# Shaping a minibinder against Mini-ribonuclease 3

The target is Mini-ribonuclease 3 from Coprobacillaceae.

Target sequence: MRPELINAGVLAYLGDSVLEVMVRDYLVKESELVKPNDFQKEAIKYVSASFHARFMHDMISEGFFTETEVGIYKRGRNTKGGKNESLEHMHSTGFEAIIGTLYLQKDYERLKIIFDRYKKYVSDK

Starting binder sequence: SKLDRLLEHIDEKLAEYGEERREELKEKARKLVEKYGSENAALIYDMIRDLPEEGAIDRAESILDFFLN

Co-folded model of the target and the binder:
Amino acid sequence: MRPELINAGVLAYLGDSVLEVMVRDYLVKESELVKPNDFQKEAIKYVSASFHARFMHDMISEGFFTETEVGIYKRGRNTKGGKNESLEHMHSTGFEAIIGTLYLQKDYERLKIIFDRYKKYVSDK
Amino acid sequence: SKLDRLLEHIDEKLAEYGEERREELKEKARKLVEKYGSENAALIYDMIRDLPEEGAIDRAESILDFFLN
Repeated sequence: MRPELINAGVLAYLGDSVLEVMVRDYLVKESELVKPNDFQKEAIKYVSASFHARFMHDMISEGFFTETEVGIYKRGRNTKGGKNESLEHMHSTGFEAIIGTLYLQKDYERLKIIFDRYKKYVSDK
Repeated sequence: SKLDRLLEHIDEKLAEYGEERREELKEKARKLVEKYGSENAALIYDMIRDLPEEGAIDRAESILDFFLN
């Protein structure tokens, strides 16, 4: 699969669902939450466009992502741009494009590395 | 306005840094709002608020540059 040939918005579309599955799987297996509403509320923190945008700034600054991943992120970020566009959503789309790409490539090891770092990032806030 | 709150926040958070540097950052904040709209000022506000005081001015510039580009 050649992700550079796939529309970055489509990659983000897939990545949105993949990320949600990873978040829910984590919460069901590793949290002490009990009530369904509490799972829903906690999941919102991890799927927040604000946290995605902040995560991307901080992790790119630290050199966490490969050059290839940064390129994919930029393609996703730039699928919607211009005046009155939400920066949070633009950058969230970039993050989700990385996730969707890695899922299509079946690079579950890299997905786990990224998600583990993201979990820590969200919980430390 | 949301932009005005961000500009005041830059002045307050980064008060120990030079006025020239703060004005440079405020101009970047104005450009960001001009390009993307004032609703985006809240993201920048929150990120600058959360910075540690050491090196805050350079980190604030990194944030503004990242989202402007």

All structures here, and all gains, losses or ties in binding, are computed rather than measured.

## The starting interface and the scaffold behind it

Is the binder weaker or stronger with N40D and F66E? Much weaker, by prediction, than the starting design, which remains the reference, the best design so far. Binder N40, in helix 3, hydrogen-bonds to the backbone of target E85 and L87, while F66, in helix 4, nestles among target M56, H57, I60, Y73 and H91. With both made acidic, the binder cannot be placed reliably. Burying charge may be the trouble, but this variant does not separate the substitutions.

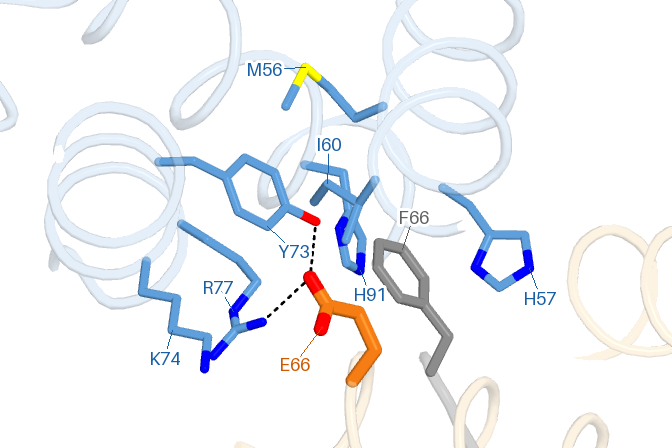
F66E beside target M56, H57, I60, Y73 and H91, with the old side chain gray, the new one orange and target residues blue. Each close-up shows one of several predicted models, with close polar atoms joined by dashes; the text follows the consensus of the predictions, so the two can differ.

What happens to binding when the binder carries L7A? Predicted binding deteriorates sharply. Binder L7 lies in helix 1 and has no consistent contact with the target, yet the alanine variant finds no convincing bound arrangement. Interface contacts do not explain this; the leucine may help hold the binder's own helices together.

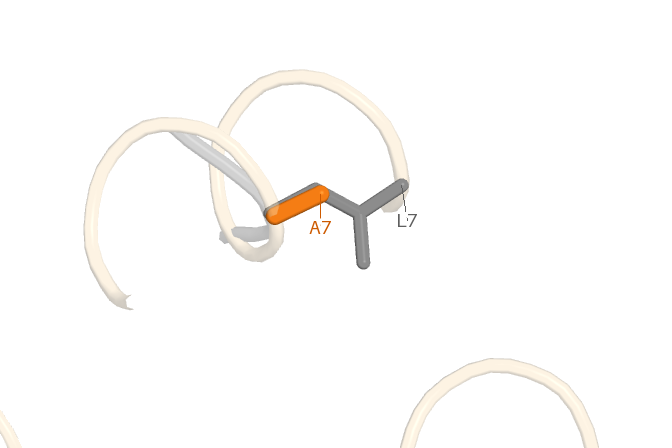
L7A, with no target residue near enough to be drawn.

## Helix 3 facing target R54 and E88

Does L43F do anything to binding at all? Yes, it greatly strengthens predicted binding, and this variant becomes the reference. Binder L43 rests against target R54 and E88. Phenylalanine keeps those neighbours and also reaches target S50 and A53, although binder M47 loses touch with target H57. The broad ring probably covers this surface more fully, lying against the alanine and the nonpolar stems of the charged side chains.

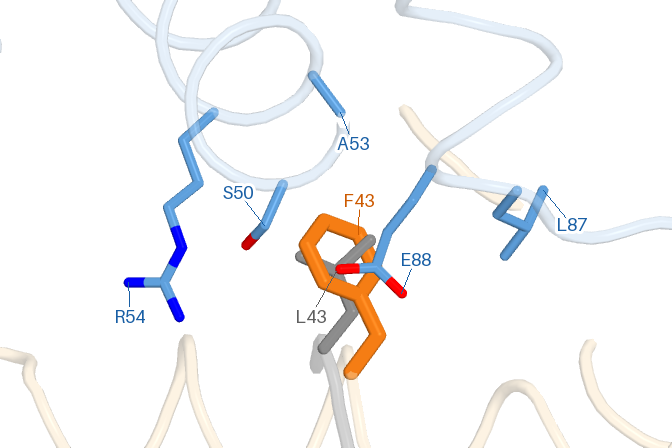
L43F among target S50, A53, R54, L87 and E88.

Would F43H leave the binder binding any differently from the reference? Yes, it is predicted to bind far more weakly, so F43 stays. The phenylalanine meets target S50, A53, R54 and E88, whereas the histidine variant has no trustworthy placement. Histidine is also a flat ring, but smaller and more polar, which suggests that this site needs hydrophobic surface as well as a suitable shape.

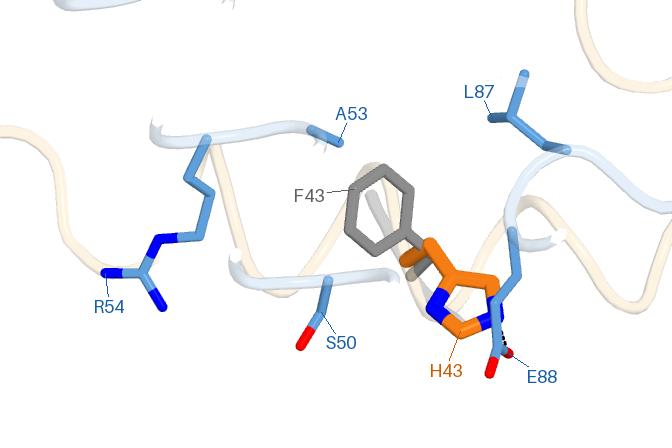
F43H with target S50, A53, R54, L87 and E88.

## Helix 4 and the binder's tail

Does N69H cost us anything in binding? No, modelled binding holds about level, and the substitution is not carried forward. Binder residue 69 ends the chain in a loop and only grazes target R77, whether as asparagine or histidine. Exchanging polar side chains at such a loose edge plausibly matters little.

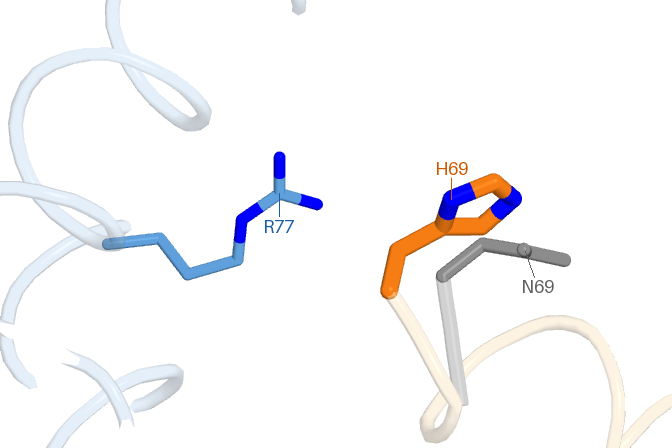
N69H near target R77.

Is the binder weaker or stronger with F66Y? Far weaker, as computed. Tyrosine keeps the phenylalanine's packing with target H57, I60 and H91 and forms a hydrogen bond to target Y73, but the contact with target M56 disappears. The added hydroxyl may make the ring too long to seat well. A new hydrogen bond need not repay disturbed packing.

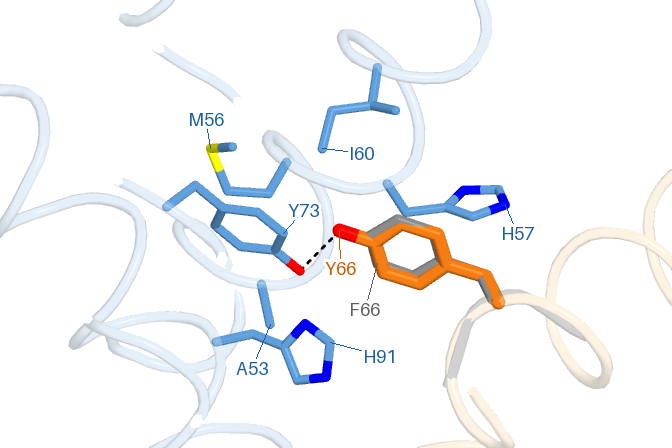
F66Y among target A53, M56, H57, I60, Y73 and H91.

## Helices 2 and 3 at the target's loop

What happens to binding when the binder carries Y36S and N40D? It is expected to deteriorate greatly. In the reference, Y36 of binder helix 2 lies against target L87 and M90, and its backbone hydrogen-bonds to that of target N84. Serine retains only L87. Binder D40 keeps the asparagine's bond to the backbone of target L87 but loses the one to E85. Both substitutions thin the contacts around this loop, so either could contribute.

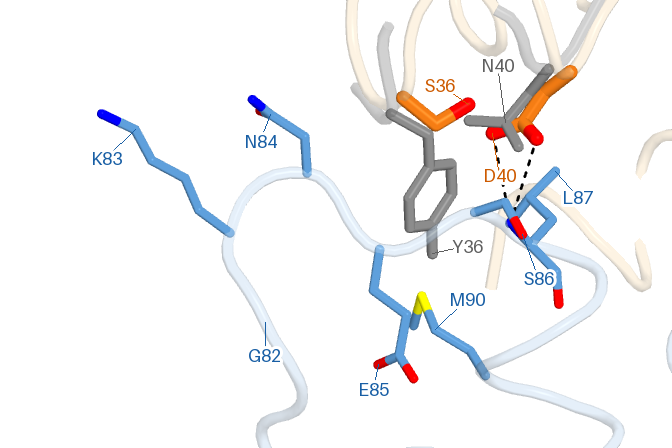
Y36S and N40D beside target G82 through L87 and M90.

## Around target H57

Does S62Y do anything to binding at all? Yes, it weakens predicted binding. Binder S62, in helix 4, hydrogen-bonds to target H57. Tyrosine trades that bond for packing against target H57 and S61, and binder M47 and I63 also settle against H57. The extra contact apparently fails to make up for a small, well-placed polar group.

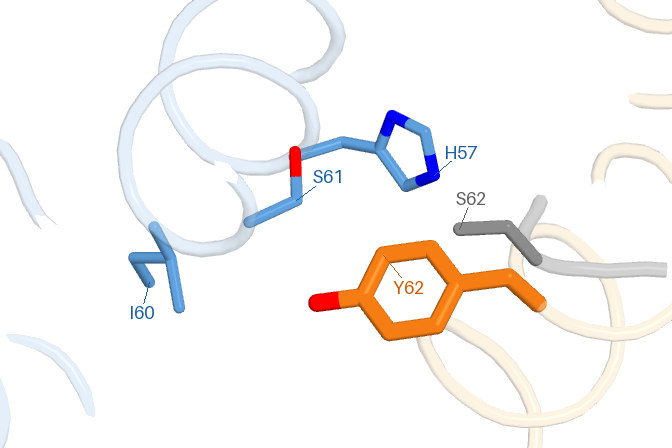
S62Y next to target H57, I60 and S61.

Would I63M leave the binder binding any differently from the reference? Yes, much more weakly in the prediction. Both side chains merely brush target H57 from helix 4, and binder E34 even gains a backbone hydrogen bond with target K83, so the contacts do not account for the loss. Flexible methionine may support the binder's fold less well than branched isoleucine.

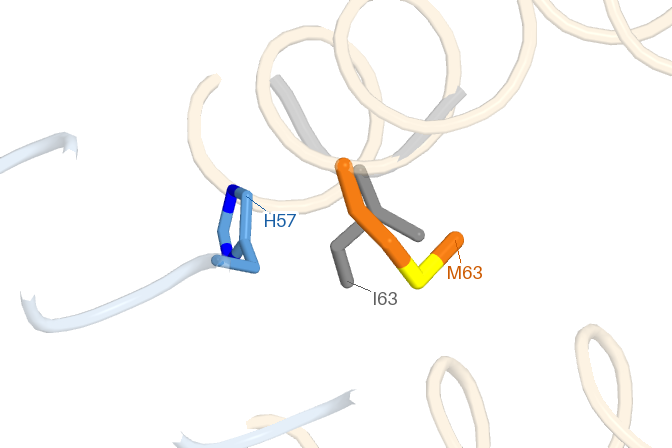
I63M near target H57.

Do Y45R and F66H together cost us anything in binding? No, predicted binding improves, and both join L43F in the new reference. Binder position 45, in helix 3, has no lasting target contact before or after. H66 gives up the phenylalanine's contacts with target M56 and I60, but stays against H57, Y73 and H91 and hydrogen-bonds to Y73. Binder M47 also regains target H57. A compact ring may make the bond more comfortably than tyrosine does, though R45 could help through charge or stability, and neither substitution can be credited alone.

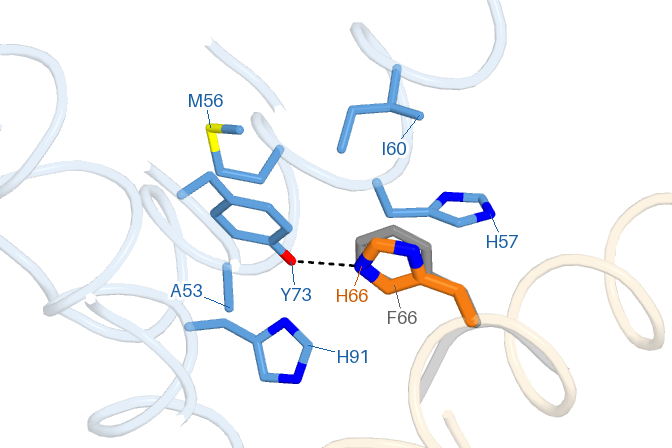
F66H among target A53, M56, H57, I60, Y73 and H91.

## From the rim to the central aromatic residues

Is the binder weaker or stronger with E34D and I44A? Much weaker, according to the prediction. Binder residue 34, in helix 2, skims target K83 as either acid. I44, in helix 3, lightly touches target L87, and alanine loses that touch. These small differences hardly explain so large a drop. Removing isoleucine might leave a gap within the binder, but its effect is not isolated.

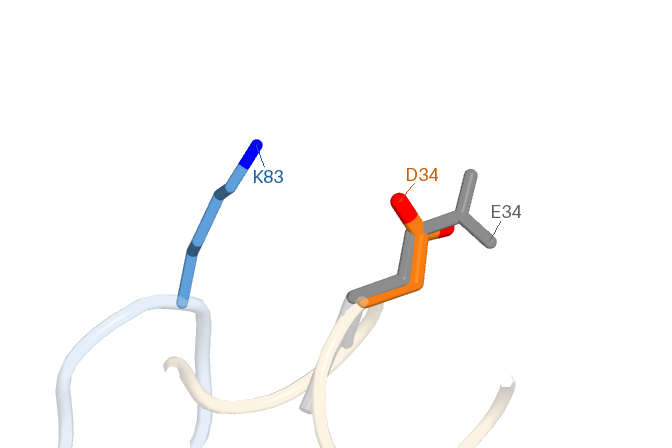
E34D near target K83.

What happens to binding when the binder carries F43N and S62T? Computed binding falls steeply, and no dependable complex emerges. In the reference, binder F43 covers target A53, R54 and E88, and S62 bonds to target H57. Asparagine removes the hydrophobic ring, a likely cause given the result for F43H, although threonine's extra methyl group could also disturb position 62.

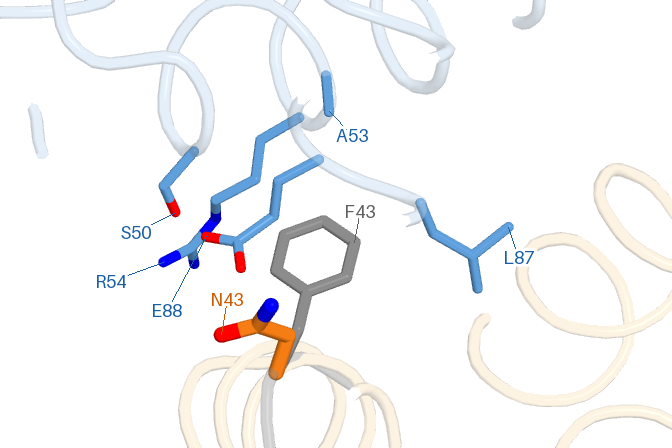
F43N, with the variant laid onto the earlier design's pose, beside target S50, A53, R54, L87 and E88.

Do R49K and F67Y do anything to binding at all? Yes, they are predicted to weaken it severely. Binder residue 49, in helix 3, makes no regular target contact in either form. F67, in helix 4, fits among target A53, H57, L87 and H91. Tyrosine hydrogen-bonds to the backbone of A53 instead of packing against that residue, and binder F43 loses its A53 contact. The hydroxyl may crowd a snug site, though a role for R49K cannot be excluded.

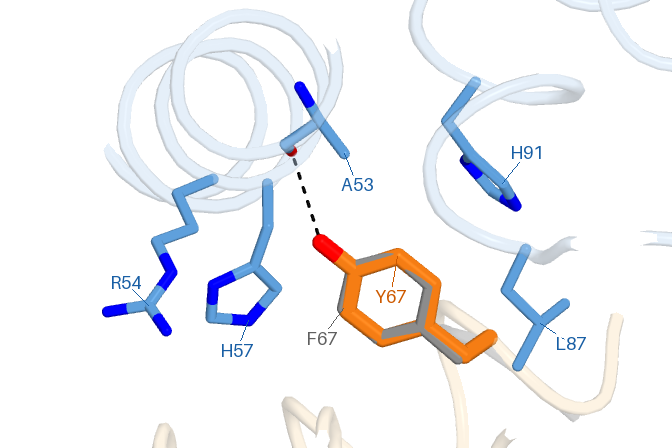
F67Y among target A53, R54, H57, L87 and H91.

## Around target L87 and the adjoining loop

Would N40D alone leave the binder binding any differently from the reference? Yes, more weakly, as modelled. Aspartate keeps the packing and backbone bond with target L87 but drops the bond to target E85. Binder Y36 also loses its bond to target N84 and H66 parts from target H91, while I63 gains contact with target H57. Asparagine's amide can both donate and accept hydrogen bonds, whereas a carboxylate only accepts, which probably suits this backbone less well.

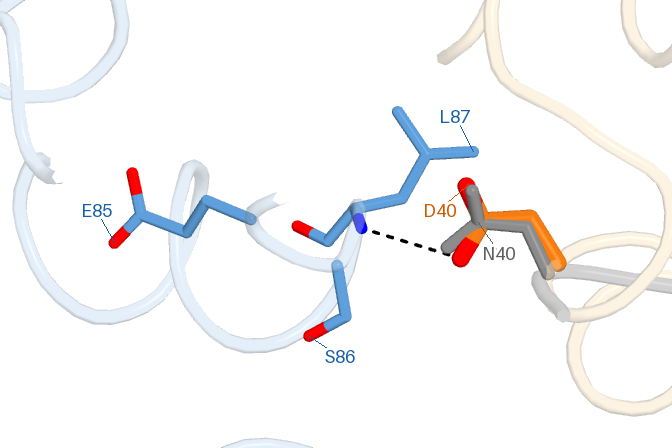
N40D beside target E85, S86 and L87.

Do E34R and F43I cost us anything in binding? Yes, a great deal of predicted binding is lost, and the binder's placement becomes uncertain. Binder E34 only just reaches target K83 in the reference, while F43 lies across target A53, R54 and E88. Isoleucine may, like leucine, cover too little of that patch, and arginine may repel K83. This variant cannot tell those effects apart.

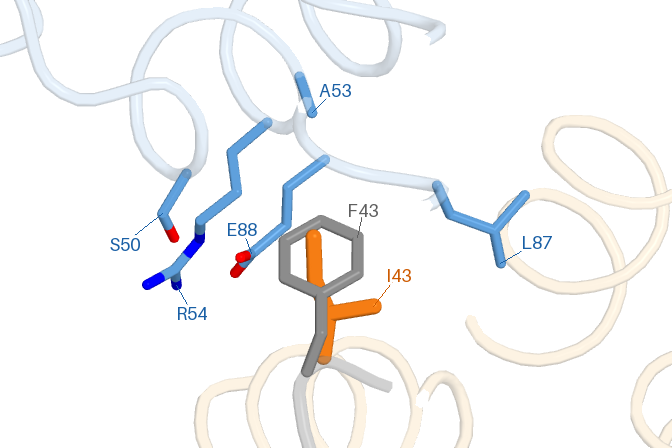
F43I with target S50, A53, R54, L87 and E88.

Is the binder weaker or stronger with Y36W? Neither: predicted binding is about the same, and the reference keeps Y36. Tryptophan still leans on target L87 and M90 and adds G82, but the backbone bond to target N84 goes, as does binder L32's contact with L87. The gain and the losses appear to cancel.

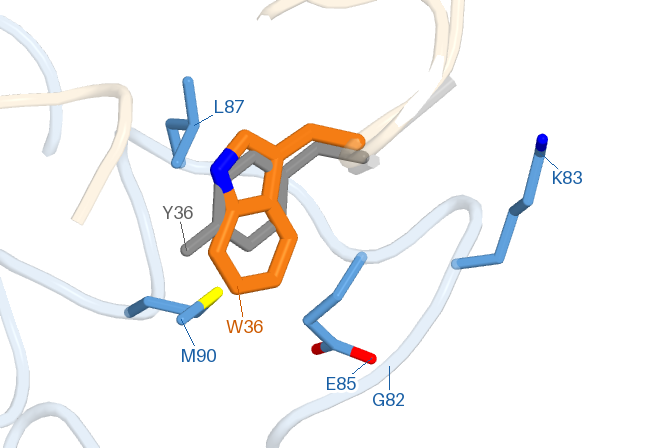
Y36W beside target G82, K83, E85, L87 and M90.

## The whole interface

The best design overall carries L43F, Y45R and F66H. It is predicted to bind far better than the starting design, with a confidently modelled interface.

Final binder sequence: SKLDRLLEHIDEKLAEYGEERREELKEKARKLVEKYGSENAAFIRDMIRDLPEEGAIDRAESILDHFLN

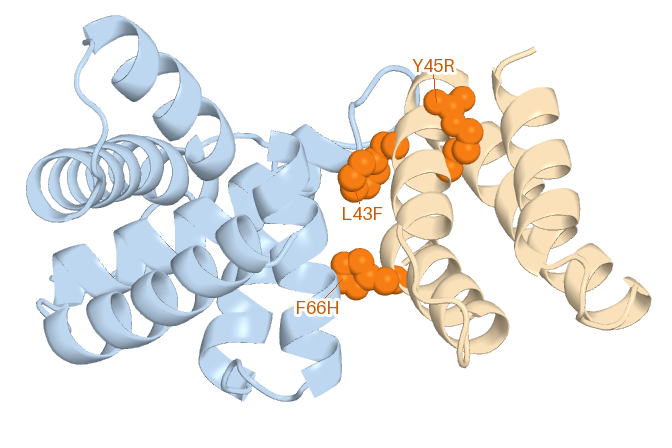
The final complex, with the target pale blue, the binder pale orange and the side chains changed by L43F, Y45R and F66H as orange spheres.

What does this target want from a binder? The predictions favor phenylalanine at binder position 43, against target A53, R54 and E88; this is the only gain traced to a single substitution. They also favor keeping binder F67 among target A53, H57, L87 and H91. At binder position 66, they favor histidine bonded to target Y73, though it is tested only alongside R45.

Near the target's loop, the favored binder has a large aromatic residue at 36, tyrosine or tryptophan, over target L87 and M90, and a neutral amide at 40 to bond with the backbone. Small, polar S62 suits target H57. Binder L32 against target L87, M47 against target R54 and H57, and D50's salt bridge to target R54 complete the modelled interface, though none is varied.

The predictions argue against smaller or polar side chains at binder position 43, aspartate at 40, and tyrosine at 62, at 66 and possibly at 67. They also favor preserving binder L7 and I63, and perhaps I44, hydrophobic residues that seem to matter despite little or no contact with the target.